# An antibody Fv against a helical face of a DUF4911 protein

A phenylalanine projects from a helix of a bacterial DUF4911 domain-containing protein, with several aromatic side chains of an antibody Fv gathered around it. The structures here are computed, and every effect on binding comes from calculation rather than experiment.

Target: MYYLFYKVHNKDIAMIKFLIEAYENMMDISTIDRNLPKIQISCAKDYLDDCKAIIADLQTRFEMIKLDEPHDRSQGNY

Starting Fv: VH: EVKLEESGGGLVQPGGSLKLSCAASGFTGPDYFESWVRQTPDKRLELVAATASPSGGAYYPDSVKGRFTISRDRAKNTLYLQMSSLKSEDTAMYYCTRWVFGLNDLEQYWGQGTLVTVSA VL: DIVMTQSQKFMSTSVGDRVTVTCKASQNINNFLAWYQQKPGQSPKGLIYSASIRFSGVPDRFIGSGSGTDFTLTISNVQSGDLAEYFCQQFSSKPYTFGAGTKLELK

Predicted complex (target, then binder):
């Protein structure tokens, strides 16, 4: 399971969730910090390239800022 | 100006079929979540089919899976619900709904509904 | 399936009052909750999404709050036009289930 992290606007999370979760058994969204908001997108291991392509398409229409966490591993970089 | 309009409801016998239509007009933008939600005579609401644009996947709860199919005609801006093997518990007002991401705001729309009655 | 419970089927209020409609989820749904209003003889209308965000055009007197399992819709300065049934819906996990509704009546 791969995890990708983004800062998004609260008003966009519901639509992003609907669009992402339309792909059965590929991706799920969790809200990590509701106040700033930070979301986690979990991606099934066999679909990482497909997940990245779907997210890249969403980024053309929604502000989704990839987060680089302040620890050793950059979350969502793979 | 923005409008969803259902049609195709009616009286049908158990085991029968119907195809519902939802004509959409006045919508802009590529991203939306569309669904069929039914309201039974006791006023309970149930989402029975959903799809998203542009991703295009379809979702059905177990209560209708295998019997209901959601589809679109992009040229006609029309959402469909094909219903088969209808049962008395499918009797309800059927609404189409759309969540639409506008320029800055999320908007949500419902049609007026179309009545489906399944009766022997 | 996630069960959404609206424990009060009916509530009575007066114009100008403040009323609170409750909705409880059978498991944690974070903030993935919507509220709908259905006036007599009309289709439902979206009020609130993501627990606390108003849909476009919804008056400020409709206030959604809560997270996890316990949610409220508060209507301040109740008006006669608020006579309606109110439904919650979770969209955390499929199937996206609704509560059974709370009918708001004026005294």

Numbering is sequential along each chain, not by an antibody scheme. Binder residues are marked heavy or light; unmarked residues are the target's.

The phenylalanine is F18. Its helix also presents K11, A14, M15, K17 and L19, with R34, R61 and F62 nearby. Each step modifies the incumbent, the top-ranked design at that point, and is compared with it.

## 1. Heavy Y32F/S55A/G57L

Heavy Y32 grazes M15 and L19, heavy S55 rests against Y23, and heavy G57 brushes A22. The variant ranks far worse. It cannot be placed reliably on the target, so its contacts are unknown. Losing hydroxyls or crowding the glycine's position could each be responsible.

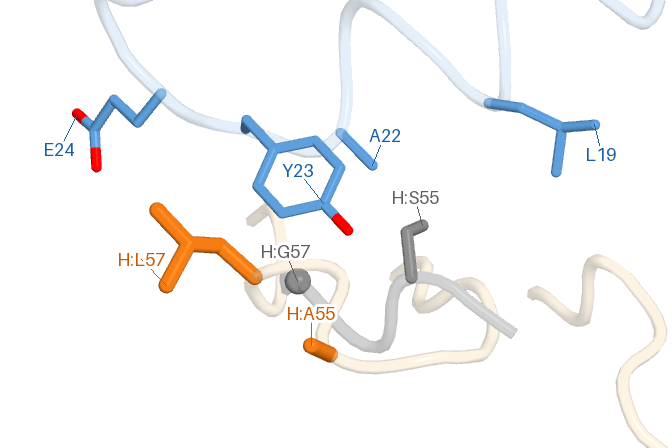
Heavy S55A/G57L overlaid on the incumbent's pose near A22 and Y23, with old side chains gray, new ones orange and target residues blue. Dashes in these pictures mark polar contacts in a single prediction; only those that persist from model to model count as bonds in the text.

## 2. Light Y49R

Light Y49, a framework residue, lies against K11 and hydrogen-bonds to its backbone. Arginine is predicted to impair binding severely. No dependable pose emerges. The replacement removes a flat surface for the lysine's hydrocarbon stem and probably brings like charges together.

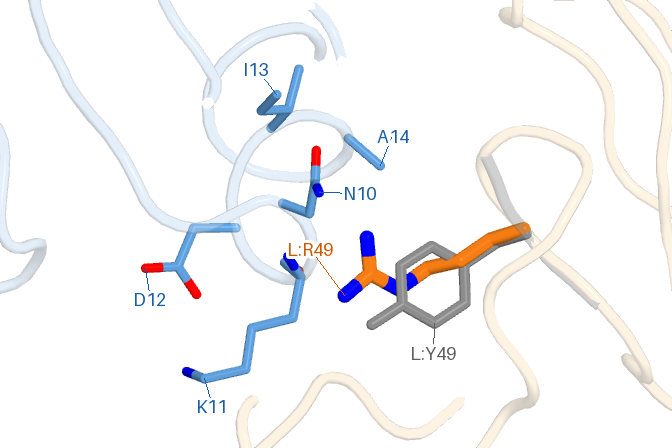
Light Y49R overlaid on the incumbent's pose beside K11 and A14.

## 3. Heavy W99M with light F32H/F91K

Heavy W99 contacts F18, and light F32 touches I13 and K17. Light F91 covers A14, K17 and F18, and its backbone hydrogen-bonds to K17. Together the replacements are predicted to be strongly deleterious, leaving the complex uncertain. Exchanging these rings may dismantle the nonpolar cover over the helix, though their separate effects are unknown.

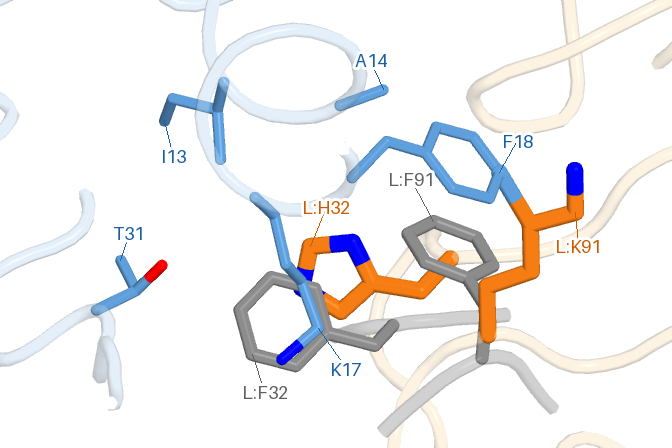
Light F91K/F32H near I13, A14, K17 and F18.

## 4. Heavy D31I

Heavy D31 in CDR-H1 forms a salt bridge with R61 and also touches L19 and F62. With isoleucine, the design ranks much worse and has no trustworthy pose. Despite the greasy neighbours, this position appears to need its carboxylate, since isoleucine cannot pair with arginine.

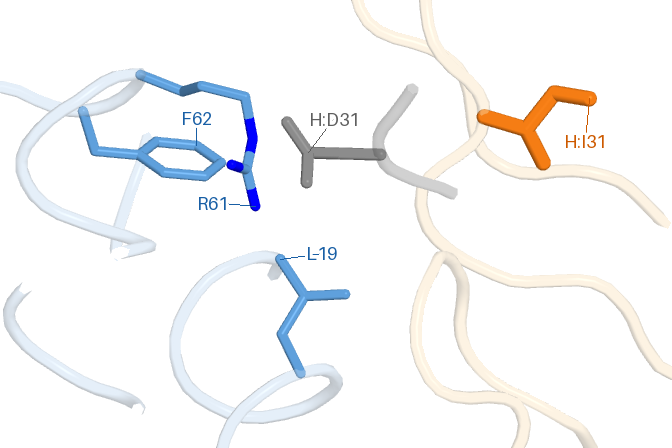
Heavy D31I overlaid on the incumbent's pose beside L19, R61 and F62.

## 5. Light Y49D

Aspartate replaces the tyrosine that flanks K11 and bonds to its backbone. This is predicted to impair binding. Light D49 only skims K11 and A14 and forms no salt bridge, although heavy W99 gains contact with A14. Since both charges rank below tyrosine, its ring and reach probably matter more than charge.

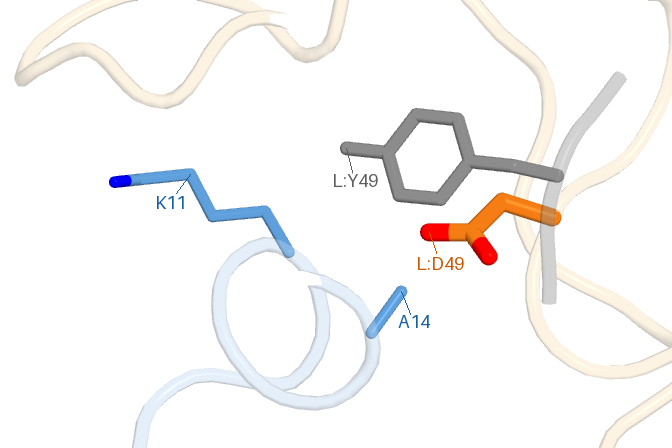
Light Y49D beside K11 and A14.

## 6. Light F32R

Light F32 in CDR-L1 leans on I13 and K17. Arginine here ranks far worse. The binding arrangement becomes uncertain, plausibly because a positive charge beside K17 is a poor substitute for a nonpolar ring.

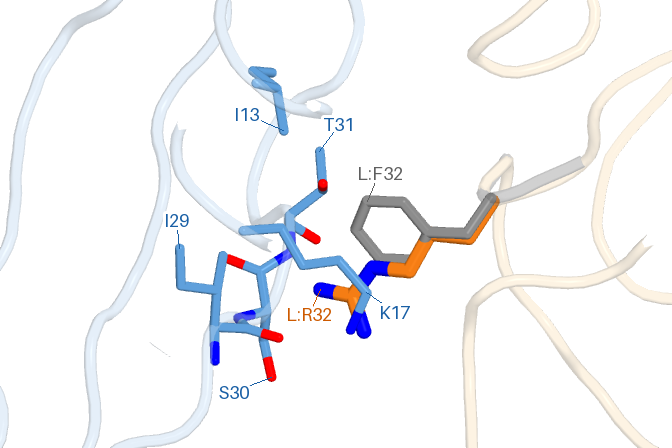
Light F32R overlaid on the incumbent's pose near I13 and K17.

## 7. Heavy D31Y/F101Y with light F32Y

Heavy D31 pairs with R61, heavy F101 touches D12, M15 and F62, and light F32 meets I13 and K17. The tyrosines are predicted to impair binding greatly, and no credible complex results. Losing the aspartate could suffice, as step 4 suggests, so little can be concluded about the added ring hydroxyls.

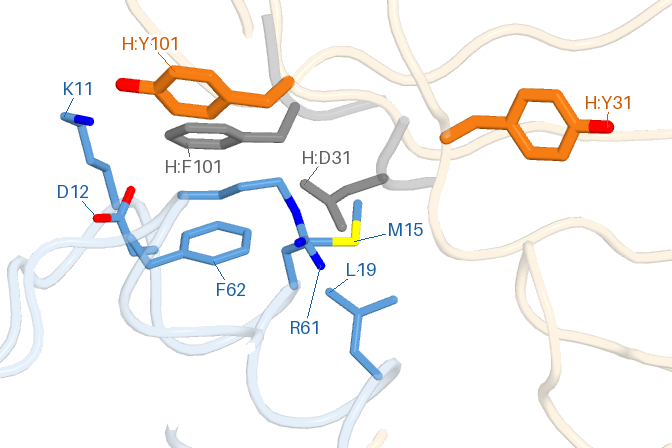
Heavy F101Y/D31Y overlaid on the incumbent's pose near D12, M15, R61 and F62.

## 8. Heavy S53K

Heavy S53 in CDR-H2 makes only glancing contact with L19. Lysine is predicted to be highly deleterious, with no reliable placement of the Fv. So small a contact does not explain the result; the longer, charged side chain may disturb the loop itself.

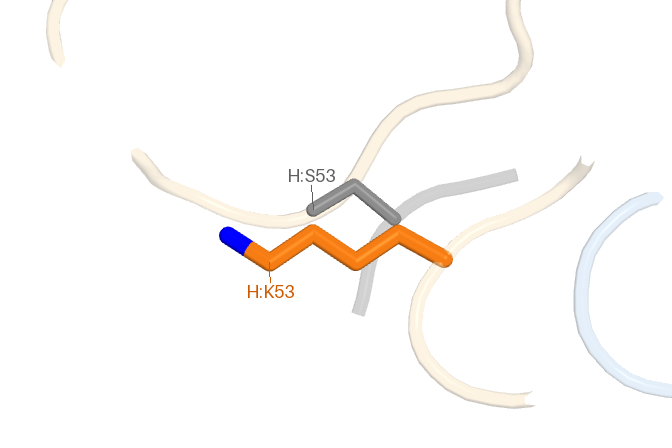
Heavy S53K overlaid on the incumbent's pose, with no target residue close enough to draw.

## 9. Heavy F33M with light S50I/Y96V

Heavy F33 and light Y96 both contact F18, while light S50 just reaches A14. The combination ranks much worse, and its pose is unresolved. Removing rings from around F18 is a plausible cause, but so is the extra bulk near A14.

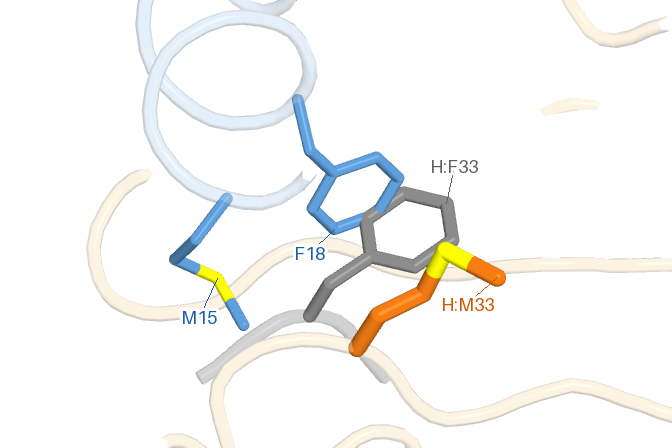
Heavy F33M beside M15 and F18.

## 10. Heavy F33Y/S55Y with light I53L

Heavy F33 touches F18, heavy S55 touches Y23, and light I53 lies against N10 and K11. A large impairment of binding is predicted.

The pose shifts. Heavy Y33 contacts F18 and A22, heavy Y55 meets I54, and light L53 keeps only K11. Heavy Y32 gains L19, L58 and a hydrogen bond to D57, but heavy D31 loses L19 and its R61 salt bridge. The bulky heavy Y55 may drive this apparently poor trade.

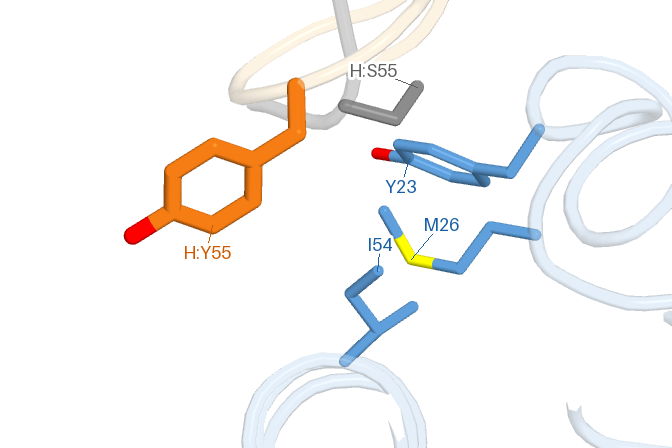
Heavy S55Y near Y23, M26 and I54, with the old binder overlaid on the new pose.

## 11. Light S52D

Light S52 in CDR-L2 has no consistent contact with the target. Aspartate is predicted to improve binding, and the variant becomes the incumbent. Light D52 forms a salt bridge with R34. The likely benefit is a new charge pair at the rim, gained without giving up an existing contact.

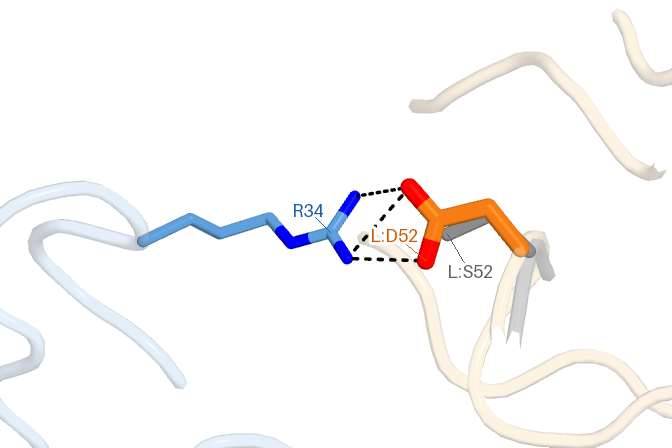
Light S52D beside R34.

## 12. Heavy F33P/A58H/W99Y

Heavy F33 and W99 both touch F18, whereas heavy A58 has no regular partner. This variant ranks far below the incumbent.

The Fv moves, with heavy P33 now on L19 and heavy Y99 on M15. Heavy H58 bonds backbone to backbone with A22, and heavy L47 reaches F18. Heavy D31 gains a backbone hydrogen bond to R61 but loses its packing against L19 and R61. The new contacts seem not to compensate for the rings lost from F18.

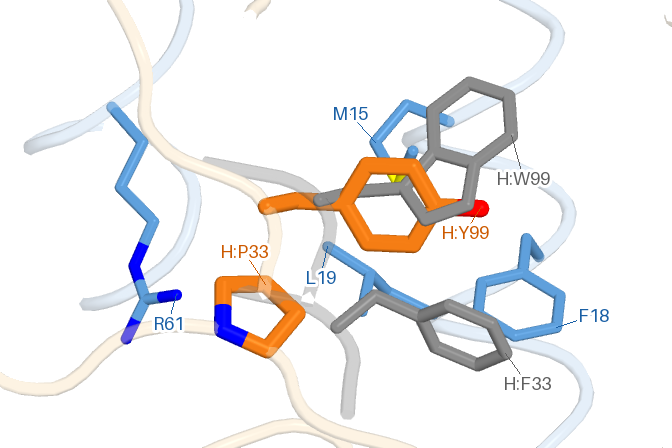
Heavy W99Y/F33P near M15, F18 and L19, with the old binder overlaid on the new pose.

## 13. Light F91A

Light F91 in CDR-L3 spans A14, K17 and F18. Trimming it to alanine is predicted to be strongly deleterious. The backbone hydrogen bond to K17 and a contact with F18 survive, but packing against A14 and K17 disappears, and heavy S55 loses Y23. The ring probably fills space that alanine leaves empty.

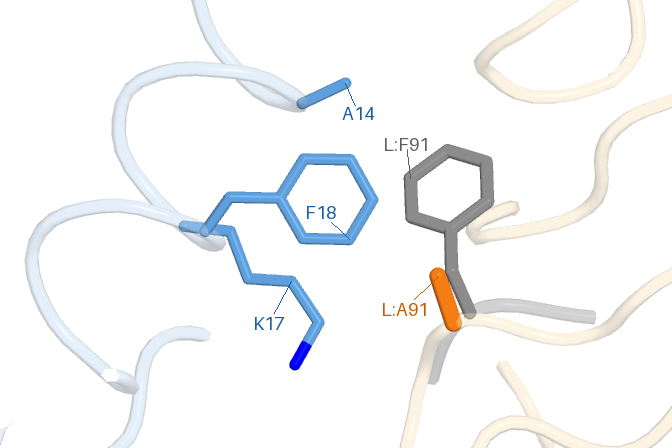
Light F91A beside A14, K17 and F18.

## 14. Heavy S55G/W99Y with light D52L

Heavy S55 meets Y23, heavy W99 meets F18, and light D52 pairs with R34. The result ranks much worse and yields no convincing pose. Leucine cannot keep the salt bridge, but the smaller ring or the more flexible CDR-H2 may also contribute.

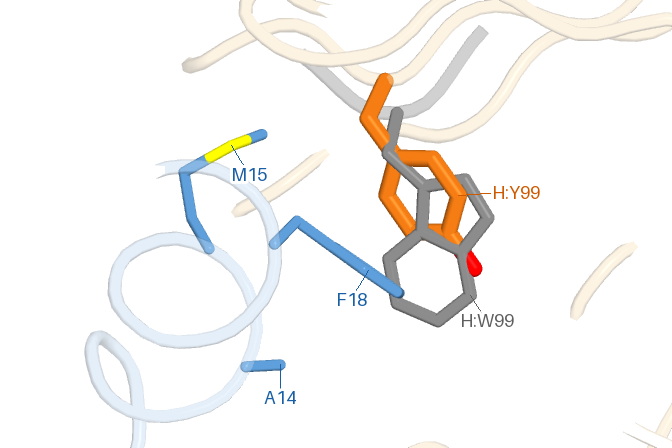
Heavy W99Y overlaid on the incumbent's pose near A14, M15 and F18.

## 15. Heavy P30Y/F33V/N104Q

Heavy P30 rests on R61, heavy F33 on F18, and the backbone of heavy N104 hydrogen-bonds to K11. These replacements are predicted to impair binding substantially.

Yet each position keeps its partner. Heavy V33 and A52 also gain L19, and new hydrogen bonds link heavy S55 to Y23 and light Y96 to E21. The contacts do not explain the outcome.

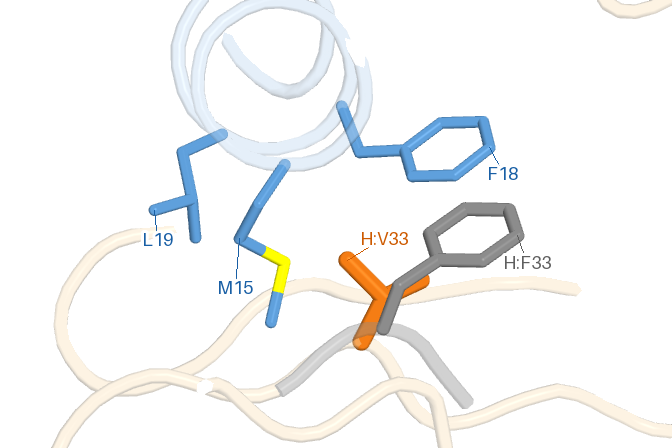
Heavy F33V beside M15, F18 and L19.

## 16. Heavy F101Y with light N30Q/F91Y

In the incumbent, heavy F101 touches D12 and F62, light N30 grazes S30, and light F91 covers A14, K17 and F18. The combination is predicted to be beneficial and is carried forward.

Heavy Y101 hydrogen-bonds to D12 and lies against M15 and F62. Light Q30 contacts S30 and bonds to the T31 backbone, while light Y91 keeps the old ring's contacts. Heavy S55 gains a hydrogen bond to the L19 backbone, though heavy L106 loses M15 and light F32 loses I13.

Adding hydrogen bonds while keeping the rings probably helps, but no single replacement can be credited. Heavy F101Y also appeared in step 7, which suggests its companions caused that drop.

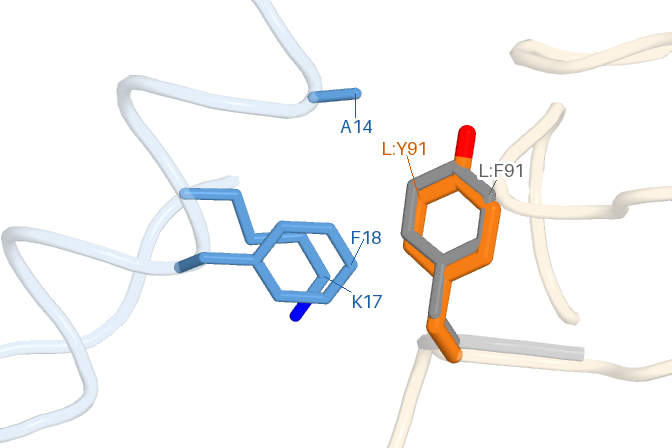
Light F91Y beside A14, K17 and F18.

## 17. Heavy F33Y/A52V/Y101R

Heavy F33 contacts F18, heavy A52 contacts L19, and heavy Y101 bonds to D12 while touching M15 and F62. The set is predicted to be roughly neutral, so the incumbent stays.

Heavy Y33 keeps F18, and heavy V52 reaches F18, L19 and A22. Heavy R101 forms a salt bridge with D12, bonds to the R61 backbone and retains F62. Heavy L106 regains M15, but heavy S55 loses its bond to L19 and light Y49 loses A14. Gains and losses may simply cancel.

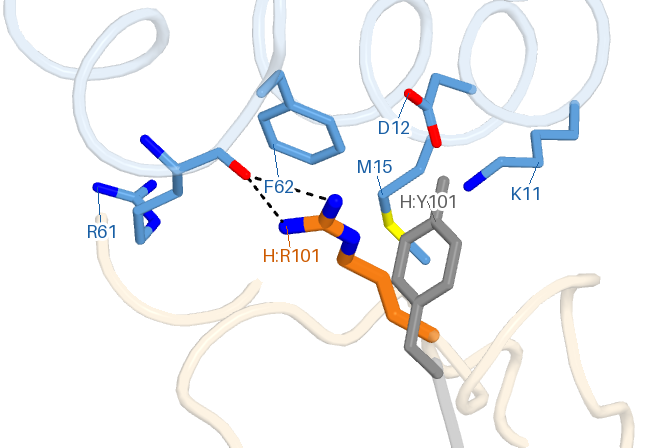
Heavy Y101R near D12, M15, R61 and F62.

## What this target wants

The best design is that of step 16, carrying heavy F101Y and light N30Q/S52D/F91Y. It ranks far better than the start, and its interface is predicted with confidence.

Final Fv: VH: EVKLEESGGGLVQPGGSLKLSCAASGFTGPDYFESWVRQTPDKRLELVAATASPSGGAYYPDSVKGRFTISRDRAKNTLYLQMSSLKSEDTAMYYCTRWVYGLNDLEQYWGQGTLVTVSA VL: DIVMTQSQKFMSTSVGDRVTVTCKASQNIQNFLAWYQQKPGQSPKGLIYSADIRFSGVPDRFIGSGSGTDFTLTISNVQSGDLAEYFCQQYSSKPYTFGAGTKLELK

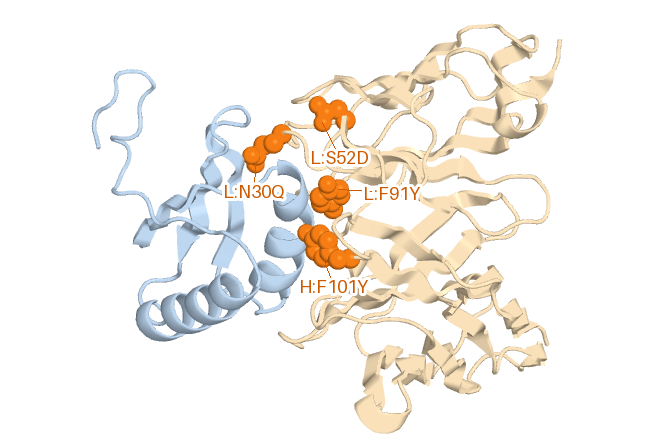
The final complex, with the target pale blue, the binder pale orange and side chains that differ from the start as orange spheres.

The predictions favor an aromatic enclosure for F18, built from heavy F33 and W99 and light Y91 and Y96. The evidence is clearest at light 91, since the other positions changed only in combinations. Tyrosine at light 49 and phenylalanine at light 32 appear to suit the hydrocarbon stems of K11 and K17.

Around this core, the predictions favor aspartates at heavy 31 and light 52, facing R61 and R34. Heavy 101 accommodates a large side chain that can hydrogen-bond to D12 while touching F62, and glutamine at light 30 reaches the T31 backbone.

They disfavor putting charges in place of the rings beside the lysines, shrinking the rings around F18, removing the partner of R61, and placing lysine at heavy 53. Heavy 55 is most safely left as serine, although its replacements were never tried alone.